# Shaping a minibinder for a nuclear transport factor 2 family protein

The target is a nuclear transport factor 2 family protein from Actinomycetota, possibly a single domain of it.

Target sequence: MTRVRAESSGGAMDPQKVLALCREHAGAEAEYDVERVLATLVAQPRFEFFPLRKHITGRASIEKFYREQYPKFGPTVAGYEVIGEWTNEIAALQEYTIDVTEADGSTTRYYVISMMPGDDETGLLTGERLYCDEGFVRALLGPLFDLLQPIV

The starting minibinder has 94 residues: MFFRSIMIMRRLRRIARGDGGSRDPFSGFTPQELLEALMILATAYLRLRNGGDANVDEDEVEEVVRELRAMPPEELRQFAADVLEEARRRRAAR

This is the structural model for those sequences.
Amino acid sequence: MTRVRAESSGGAMDPQKVLALCREHAGAEAEYDVERVLATLVAQPRFEFFPLRKHITGRASIEKFYREQYPKFGPTVAGYEVIGEWTNEIAALQEYTIDVTEADGSTTRYYVISMMPGDDETGLLTGERLYCDEGFVRALLGPLFDLLQPIV
Amino acid sequence: MFFRSIMIMRRLRRIARGDGGSRDPFSGFTPQELLEALMILATAYLRLRNGGDANVDEDEVEEVVRELRAMPPEELRQFAADVLEEARRRRAAR
């Protein structure tokens, strides 16, 4: 193998750039700005959910989520507390609790780990990977839960 | 999806509208929450000044945050209201 060990400018994504990209992604989500959200993602992004072990992949499906479902989910967020946060040249990861107001008016606290992997080749996010209860995935995706495919 | 920005933005919008009747509407933020709120406002302000594209210099963000920290609460509330309204207007025009 002849790969040159790049010290500062080649190969791996700068962790600060990964974090900045995640901030842009999250900020766009908070404003429900679909075009800005999609601009942070690779051409064929993928959302993965564990331990459910299912995914939604593809720009069309992810755009549908941000355009049609996420604006219904966002207002239901009643609380959020970061437990921990990590970033390296591969991904940003945040561990948190999130309080969601359910359709019956009750509030459920979910414990979630969200990861946003970067793609060194494009300088964009490949998607998201969430480790969380199935109830949270159902709340987040709503009707789009039925679009989930198994991860093989 | 990191959802802290939703919570901070919701609180900023409430503050900008003048809801709540608090003498200092920003006093409800912890120091960390306040810093994040000011960074959001500073970044939004600089993005508007630069024509809406996302190339914002972090040194400039830090400078604007320092200026925002020095503002009286009512002046800061007005700044937040102006920035958030203009950002909304430009987004609607796209």
């Amino acid at each position: 193998m002849t790969r040159v060990r790049a010290e500062s400018s080649g190969g791996a994504m700068d962790p600060q750039k990964v974090l900045a990209l995640c901030r842009e992604h999250a900020g766009a989500e908070a404003e429900y700005d679909v075009e800005r959200v999609l601009a942070t993602l690779v051409a064929q992004p993928r959302f993965e959910f564990f331990p459910l072990r299912k995914h939604i992949t593809g720009r069309a499906s992810i755009e549908k989520f941000y355009r049609e479902q996420y604006p219904k989910f966002g207002p239901t967020v009643a609380g959020y507390e970061v437990i921990g946060e990590w970033t390296n040249e591969i991904a940003a990861l945040q561990e948190y609790t999130i309080d969601v107001t359910e359709a019956d008016g009750s509030t459920t606290r979910y414990y979630v780990i969200s990861m946003m992997p970067g793609d060194d080749e494009t300088g964009l996010l490949t998607g998201e990977r969430l480790y969380c209860d199935e109830g949270f995935v159902r709340a987040l995706l709503g009707p789009l839960f039925d679009l989930l495919q198994p991860i093989v | 999806m990191f959802f802290r920005s939703i919570m901070i933005m919701r609180r900023l919008r409430r503050i900008a509208r003048g809801d709540g009747g608090s003498r200092d509407p920003f006093s409800g933020f912890t120091p960390q929450e306040l810093l994040e709120a000011l960074m959001i406002l500073a970044t939004a302000y600089l993005r508007l000044r630069n024509g809406g594209d996302a190339n914002v210099d972090e040194d400039e963000v830090e400078e604007v945050v320092r200026e925002l920290r020095a503002m009286p609460p009512e002046e800061l509330r007005q700044f937040a209201a102006d920035v958030l309204e203009e950002a909304r207007r430009r987004r609607a025009a796209r």

The site includes a largely hydrophobic pocket, lined by target residues such as Y70, F73, Y80 and Y96, and a helical surface carrying R23, E24, E31 and R36. Every structure and outcome here is a computed prediction, untested by experiment.

Each round makes substitutions in the binder and compares the result with the baseline, the best design so far.

## The amino terminus and its supporting helices

Problem 1. Claim: the M1V/R47D variant and the baseline bind about equally. True or false?

Solution. False; predicted binding is worse, and the variant has no reliable placement. Binder M1 normally nestles among target F47, F65 and Y70, while R47 in helix 2 pairs with target E24. Valine may be too short, or aspartate repelled by E24; either could be responsible.

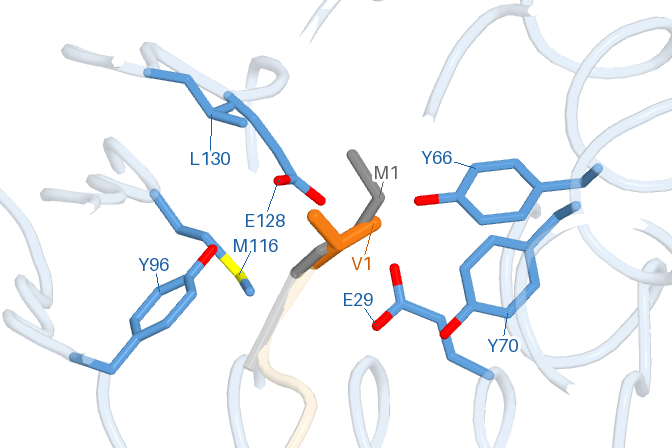
M1V near target Y70, Y96 and E128, with the old side chain gray, the new one orange and target residues blue. The close-ups each come from a single predicted structure, whose polar contacts are dashed; the discussion ignores those that don't recur across predictions.

Problem 2. Would F3L/R10V be a step backward?

Solution. Yes, predicted binding worsens greatly, leaving no trustworthy complex. In the baseline's helix 1, F3 sits among the target's aromatic rings and R10 hydrogen-bonds to the backbone of target G74 and V77. Leucine lacks the ring, and valine's side chain cannot form those bonds.

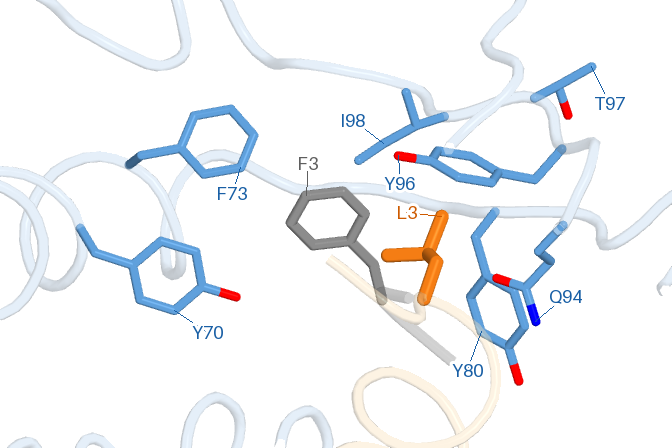
F3L among target Y70, F73, Y80 and I98.

Problem 3. Is R13Q/R91K a better binder, a worse one, or equivalent?

Solution. Equivalent, as modelled. Binder position 13 gives up a marginal contact. In helix 4, K91 replaces arginine's salt bridge to target E31 with hydrogen bonds to the backbone of E31 and Y32, perhaps an even trade.

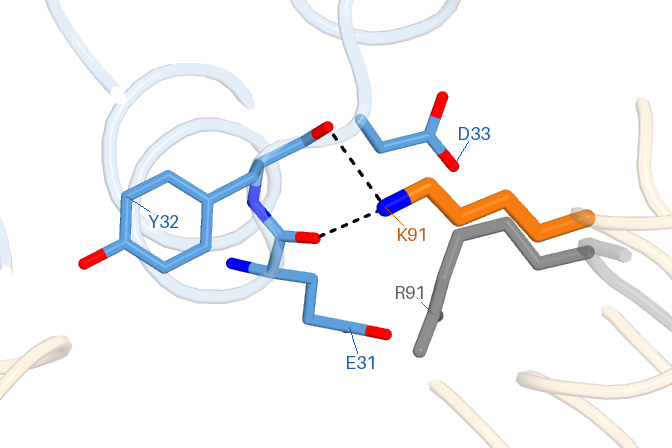
R91K beside target E31, Y32 and D33.

Problem 4. What's the verdict on M7F?

Solution. Neutral; predicted binding is essentially unchanged. The ring keeps methionine's contacts with target V77, A78 and G79 and adds Y80, to no evident benefit. The starting design remains the baseline.

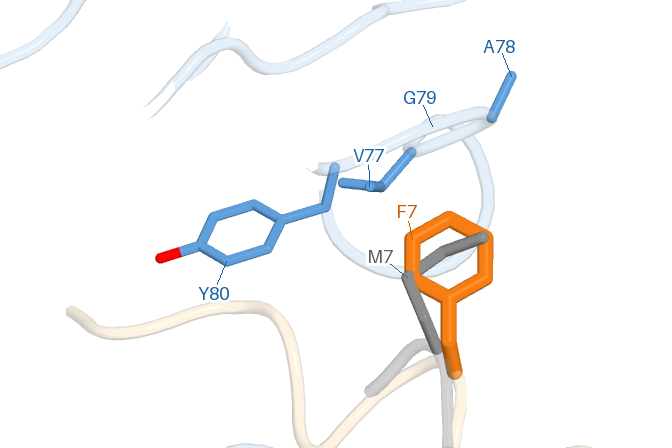
M7F alongside target V77, A78, G79 and Y80.

## Helix 2 and helix 1

Problem 5. What does R47L do to binding?

Solution. It severely impairs predicted binding, and no convincing complex emerges. Arginine lies between target E24 and R36, forming a salt bridge with the former. Leucine offers neither a polar partner, which probably explains the loss.

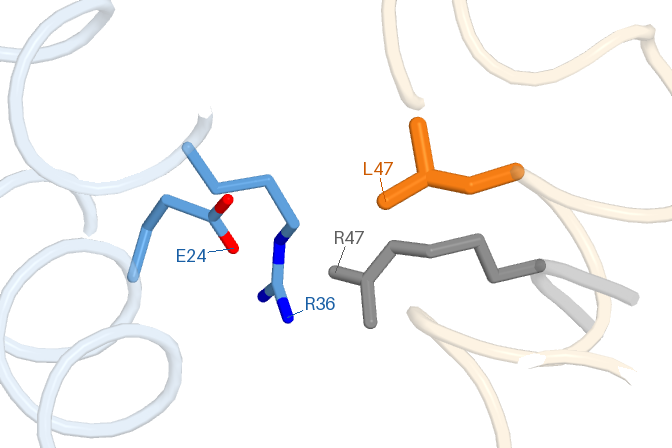
R47L near target E24 and R36.

Problem 6. Claim: the T43R variant and the baseline bind about equally. True or false?

Solution. False; the variant is predicted to bind better and becomes the baseline. Threonine makes no lasting contact, and arginine only grazes target A20 and R23. The benefit may be indirect, since binder R47 gains a salt bridge with target E31.

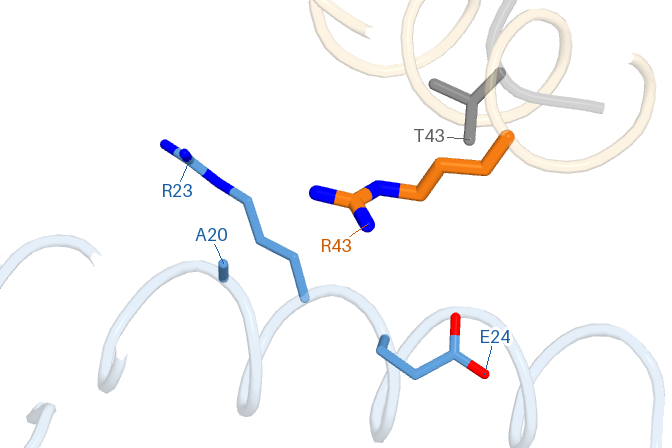
T43R near target A20, R23 and E24.

Problem 7. Would R10H/R47E set the binder back?

Solution. Yes, computed binding falls sharply, with no dependable placement. Histidine may not reach the target backbone that R10 holds, and glutamate would face the acidic target residues E24 and E31. Their effects cannot be separated.

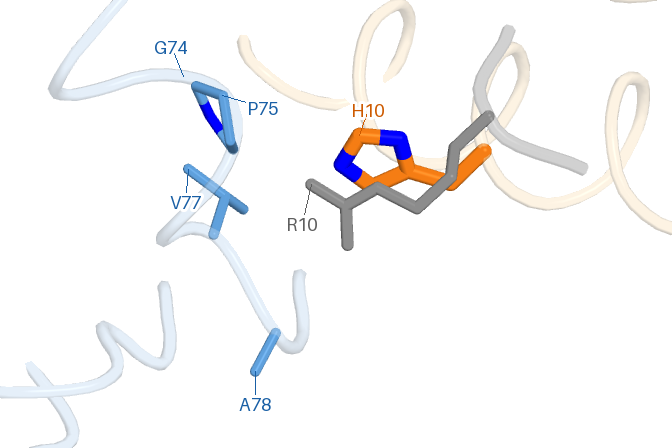
R10H beside target G74, P75 and V77.

Problem 8. How does S5I/E36W rate: better, worse or equivalent?

Solution. Worse, by prediction. Binder I5 presses on target A26, G27 and A30, which serine only brushes, and W36 newly reaches target R23. However, binder M1 loses a hydrogen bond and M7 loses some packing, so the added bulk may shift helix 1.

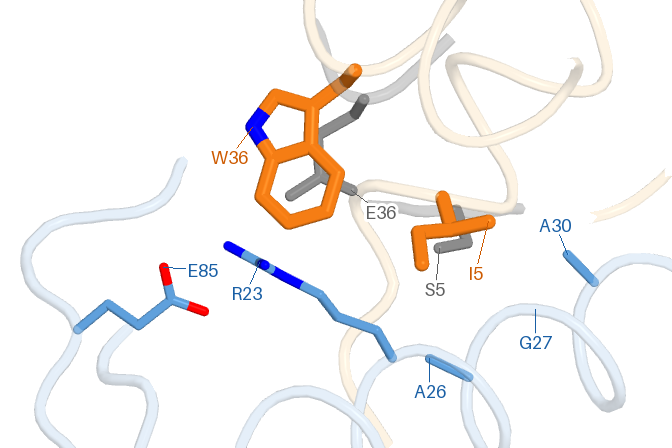
S5I and E36W with target R23, A26, G27 and A30.

Problem 9. What's the verdict on S5A/I6L?

Solution. Strongly favourable: predicted binding improves greatly, and both substitutions enter the baseline. Binder A5 touches the target as lightly as serine does. L6 keeps target A30 and exchanges Y70 for G74 and V77. Alanine and leucine both suit helices, so this pair may seat helix 1 better, though neither is tested alone.

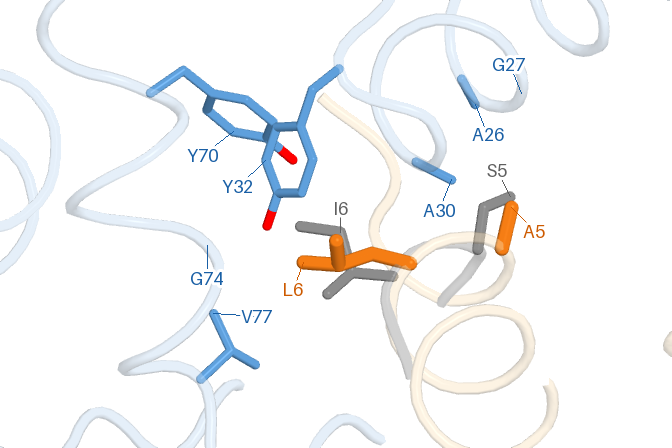
S5A and I6L near target A26, A30, Y70, G74 and V77.

Problem 10. What does F3L alone do to binding?

Solution. It impairs predicted binding. Leucine retains target Y70 and Y80 but loses F73, Y96, I98 and F136, and binder M1 also sheds several contacts. The pocket appears to need the larger, flat ring.

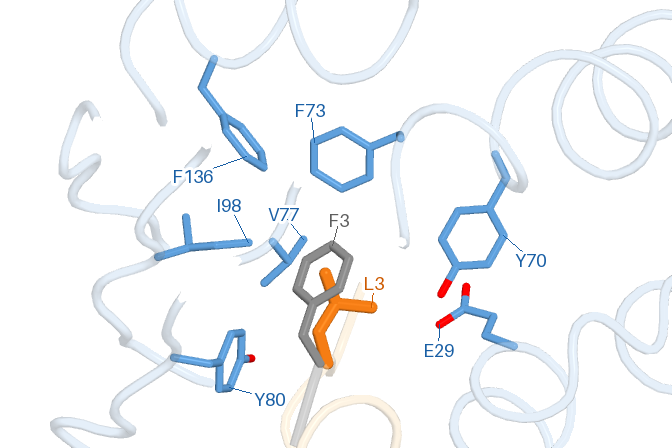
F3L with target Y70, F73, Y80, I98 and F136.

Problem 11. Claim: the R47H variant and the baseline bind about equally. True or false?

Solution. False; modelled binding is better, and H47 joins the baseline. Arginine pairs with target E31 but sits near the like charge of target R36. Histidine hydrogen-bonds to both E24 and R36. Being mostly uncharged, it plausibly avoids that repulsion while keeping the polarity leucine lacks.

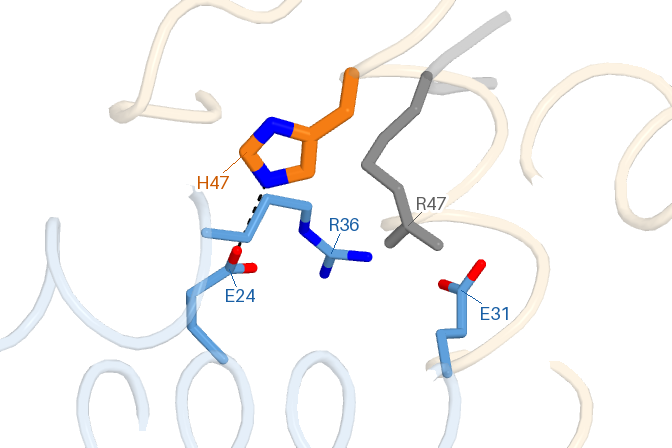
R47H among target E24, E31 and R36.

## The rim and the pocket mouth

Problem 12. Would R91I be a step backward?

Solution. No, the prediction is more like standing still. Isoleucine still rests on target E31 and D33, without arginine's salt bridge and hydrogen bond to E31. Those bonds apparently add little, perhaps because water competes for them.

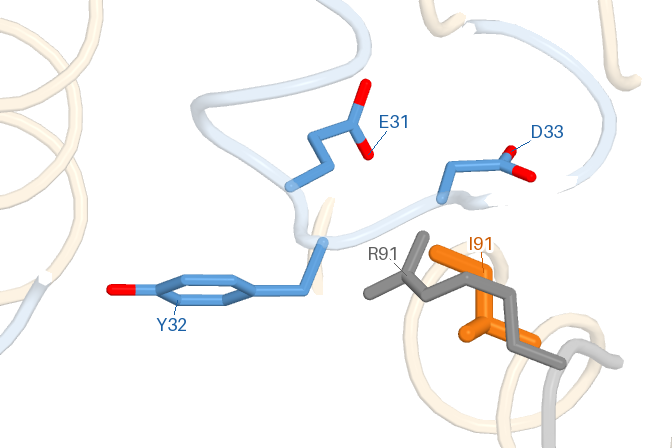
R91I next to target E31, Y32 and D33.

Problem 13. Does R10Q/R43S make a better, worse or equivalent binder?

Solution. A far worse one, according to the model. Binder Q10 only skims target G74 and V77, losing arginine's hydrogen bonds. R43 now lies against target R23 and forms a salt bridge with E24; serine offers just a hydrogen bond to E24. Either loss could matter.

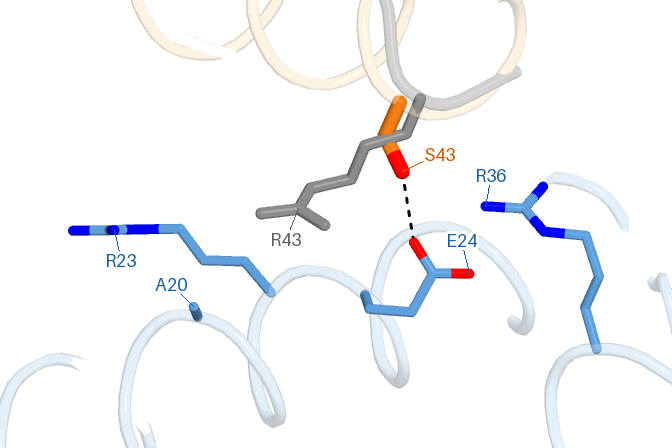
R43S near target A20, R23 and E24.

Problem 14. What's the verdict on A54F?

Solution. Neutral, with predicted binding about the same. In this binder loop, alanine hardly meets the target, whereas phenylalanine lies against target E24, A39 and T40. Extra contact does not guarantee a gain.

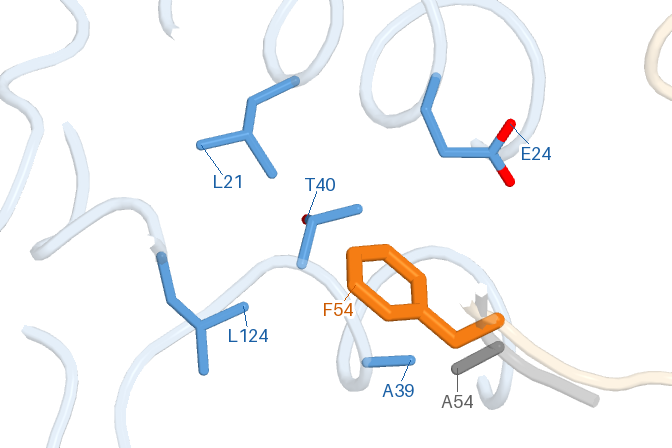
A54F beside target E24, A39 and T40.

Problem 15. What does G52T/N55M do to binding?

Solution. It enhances predicted binding, and both substitutions are carried forward. Neither original loop residue holds the target steadily, nor does T52, but binder M55 settles on target A20, L21 and E24. That hydrophobic contact is a likely contributor, although threonine could also help by stiffening the loop.

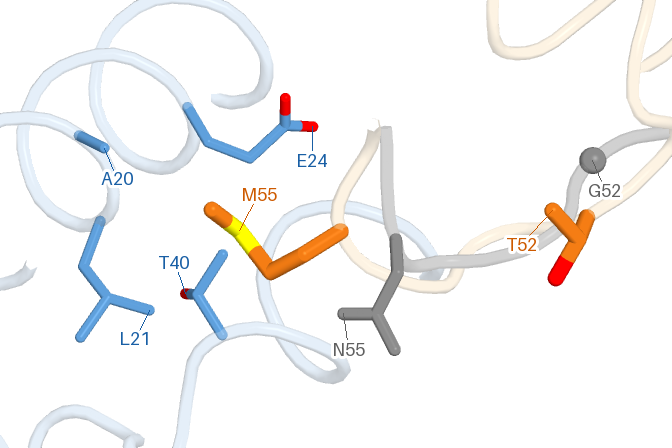
G52T and N55M with target A20, L21, E24 and T40.

Problem 16. Claim: the R4L/A44S variant and the baseline bind about equally. True or false?

Solution. True, about equally in the prediction. Binder L4 keeps target Y80 but loses V82 and arginine's salt bridge with E85. S44 turns alanine's faint contact into a hydrogen bond with target E31. The changes may cancel, or both may be minor.

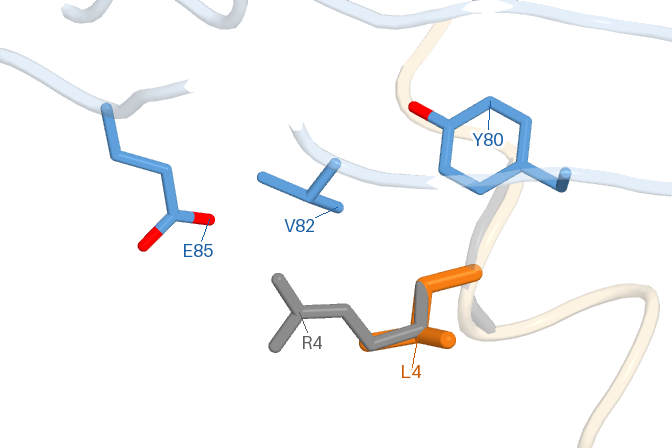
R4L near target Y80, V82 and E85.

Problem 17. Would F2Y/R43F be a step backward?

Solution. Yes, binding is expected to worsen. Binder Y2 hydrogen-bonds to the backbone of target A92 and L93, but loses packing against C22 and L93, and neighbouring M1 loses two hydrogen bonds. F43 touches target R23 and E24 yet cannot form a salt bridge. Either substitution may be at fault.

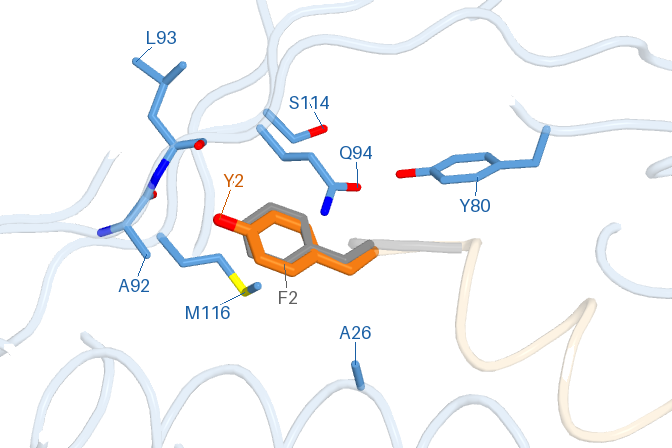
F2Y among target A92, L93, Q94, S114 and M116.

## What this target wants

The best design carries S5A/I6L/T43R/R47H/G52T/N55M. It is predicted to bind far better than the start, with a confidently modelled interface.

Final sequence: MFFRALMIMRRLRRIARGDGGSRDPFSGFTPQELLEALMILARAYLHLRNGTDAMVDEDEVEEVVRELRAMPPEELRQFAADVLEEARRRRAAR

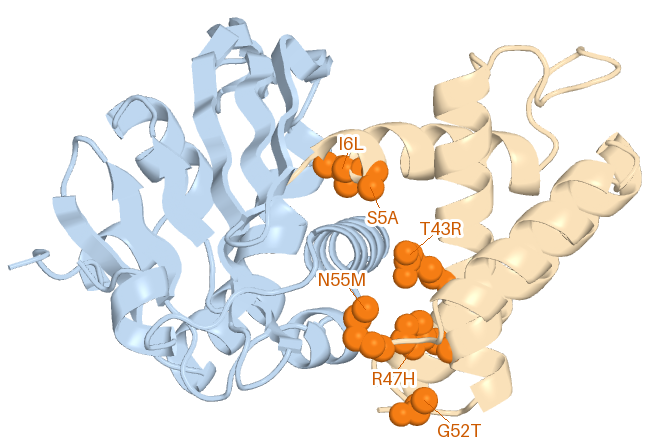
The whole final complex, with the target pale blue, the binder pale orange and side chains that differ from the start as orange spheres.

The predictions favour a hydrophobic anchor of binder M1, F2 and F3, with the clearest evidence for the ring at position 3. Along helix 1, they favour small A5 paired with L6, and a long hydrogen-bond donor, R10, reaching the target backbone. Every variant lacking R10 is predicted to fare much worse, though each also carries another substitution.

On helix 2, the models prefer arginine at 43, near target E24, and a polar residue at 47, with histidine the best tried between target E24 and R36. In the following loop, they prefer T52 together with M55, which covers target A20 and L21. Binder positions 4, 7, 13, 44, 54 and 91 appear tolerant of the substitutions tried.

The predictions argue against leucine at binder position 3 or 47. Less certainly, since these come only in pairs, they discourage valine at 1, tyrosine at 2, bulk at 5 or 36, and an acidic side chain at 47.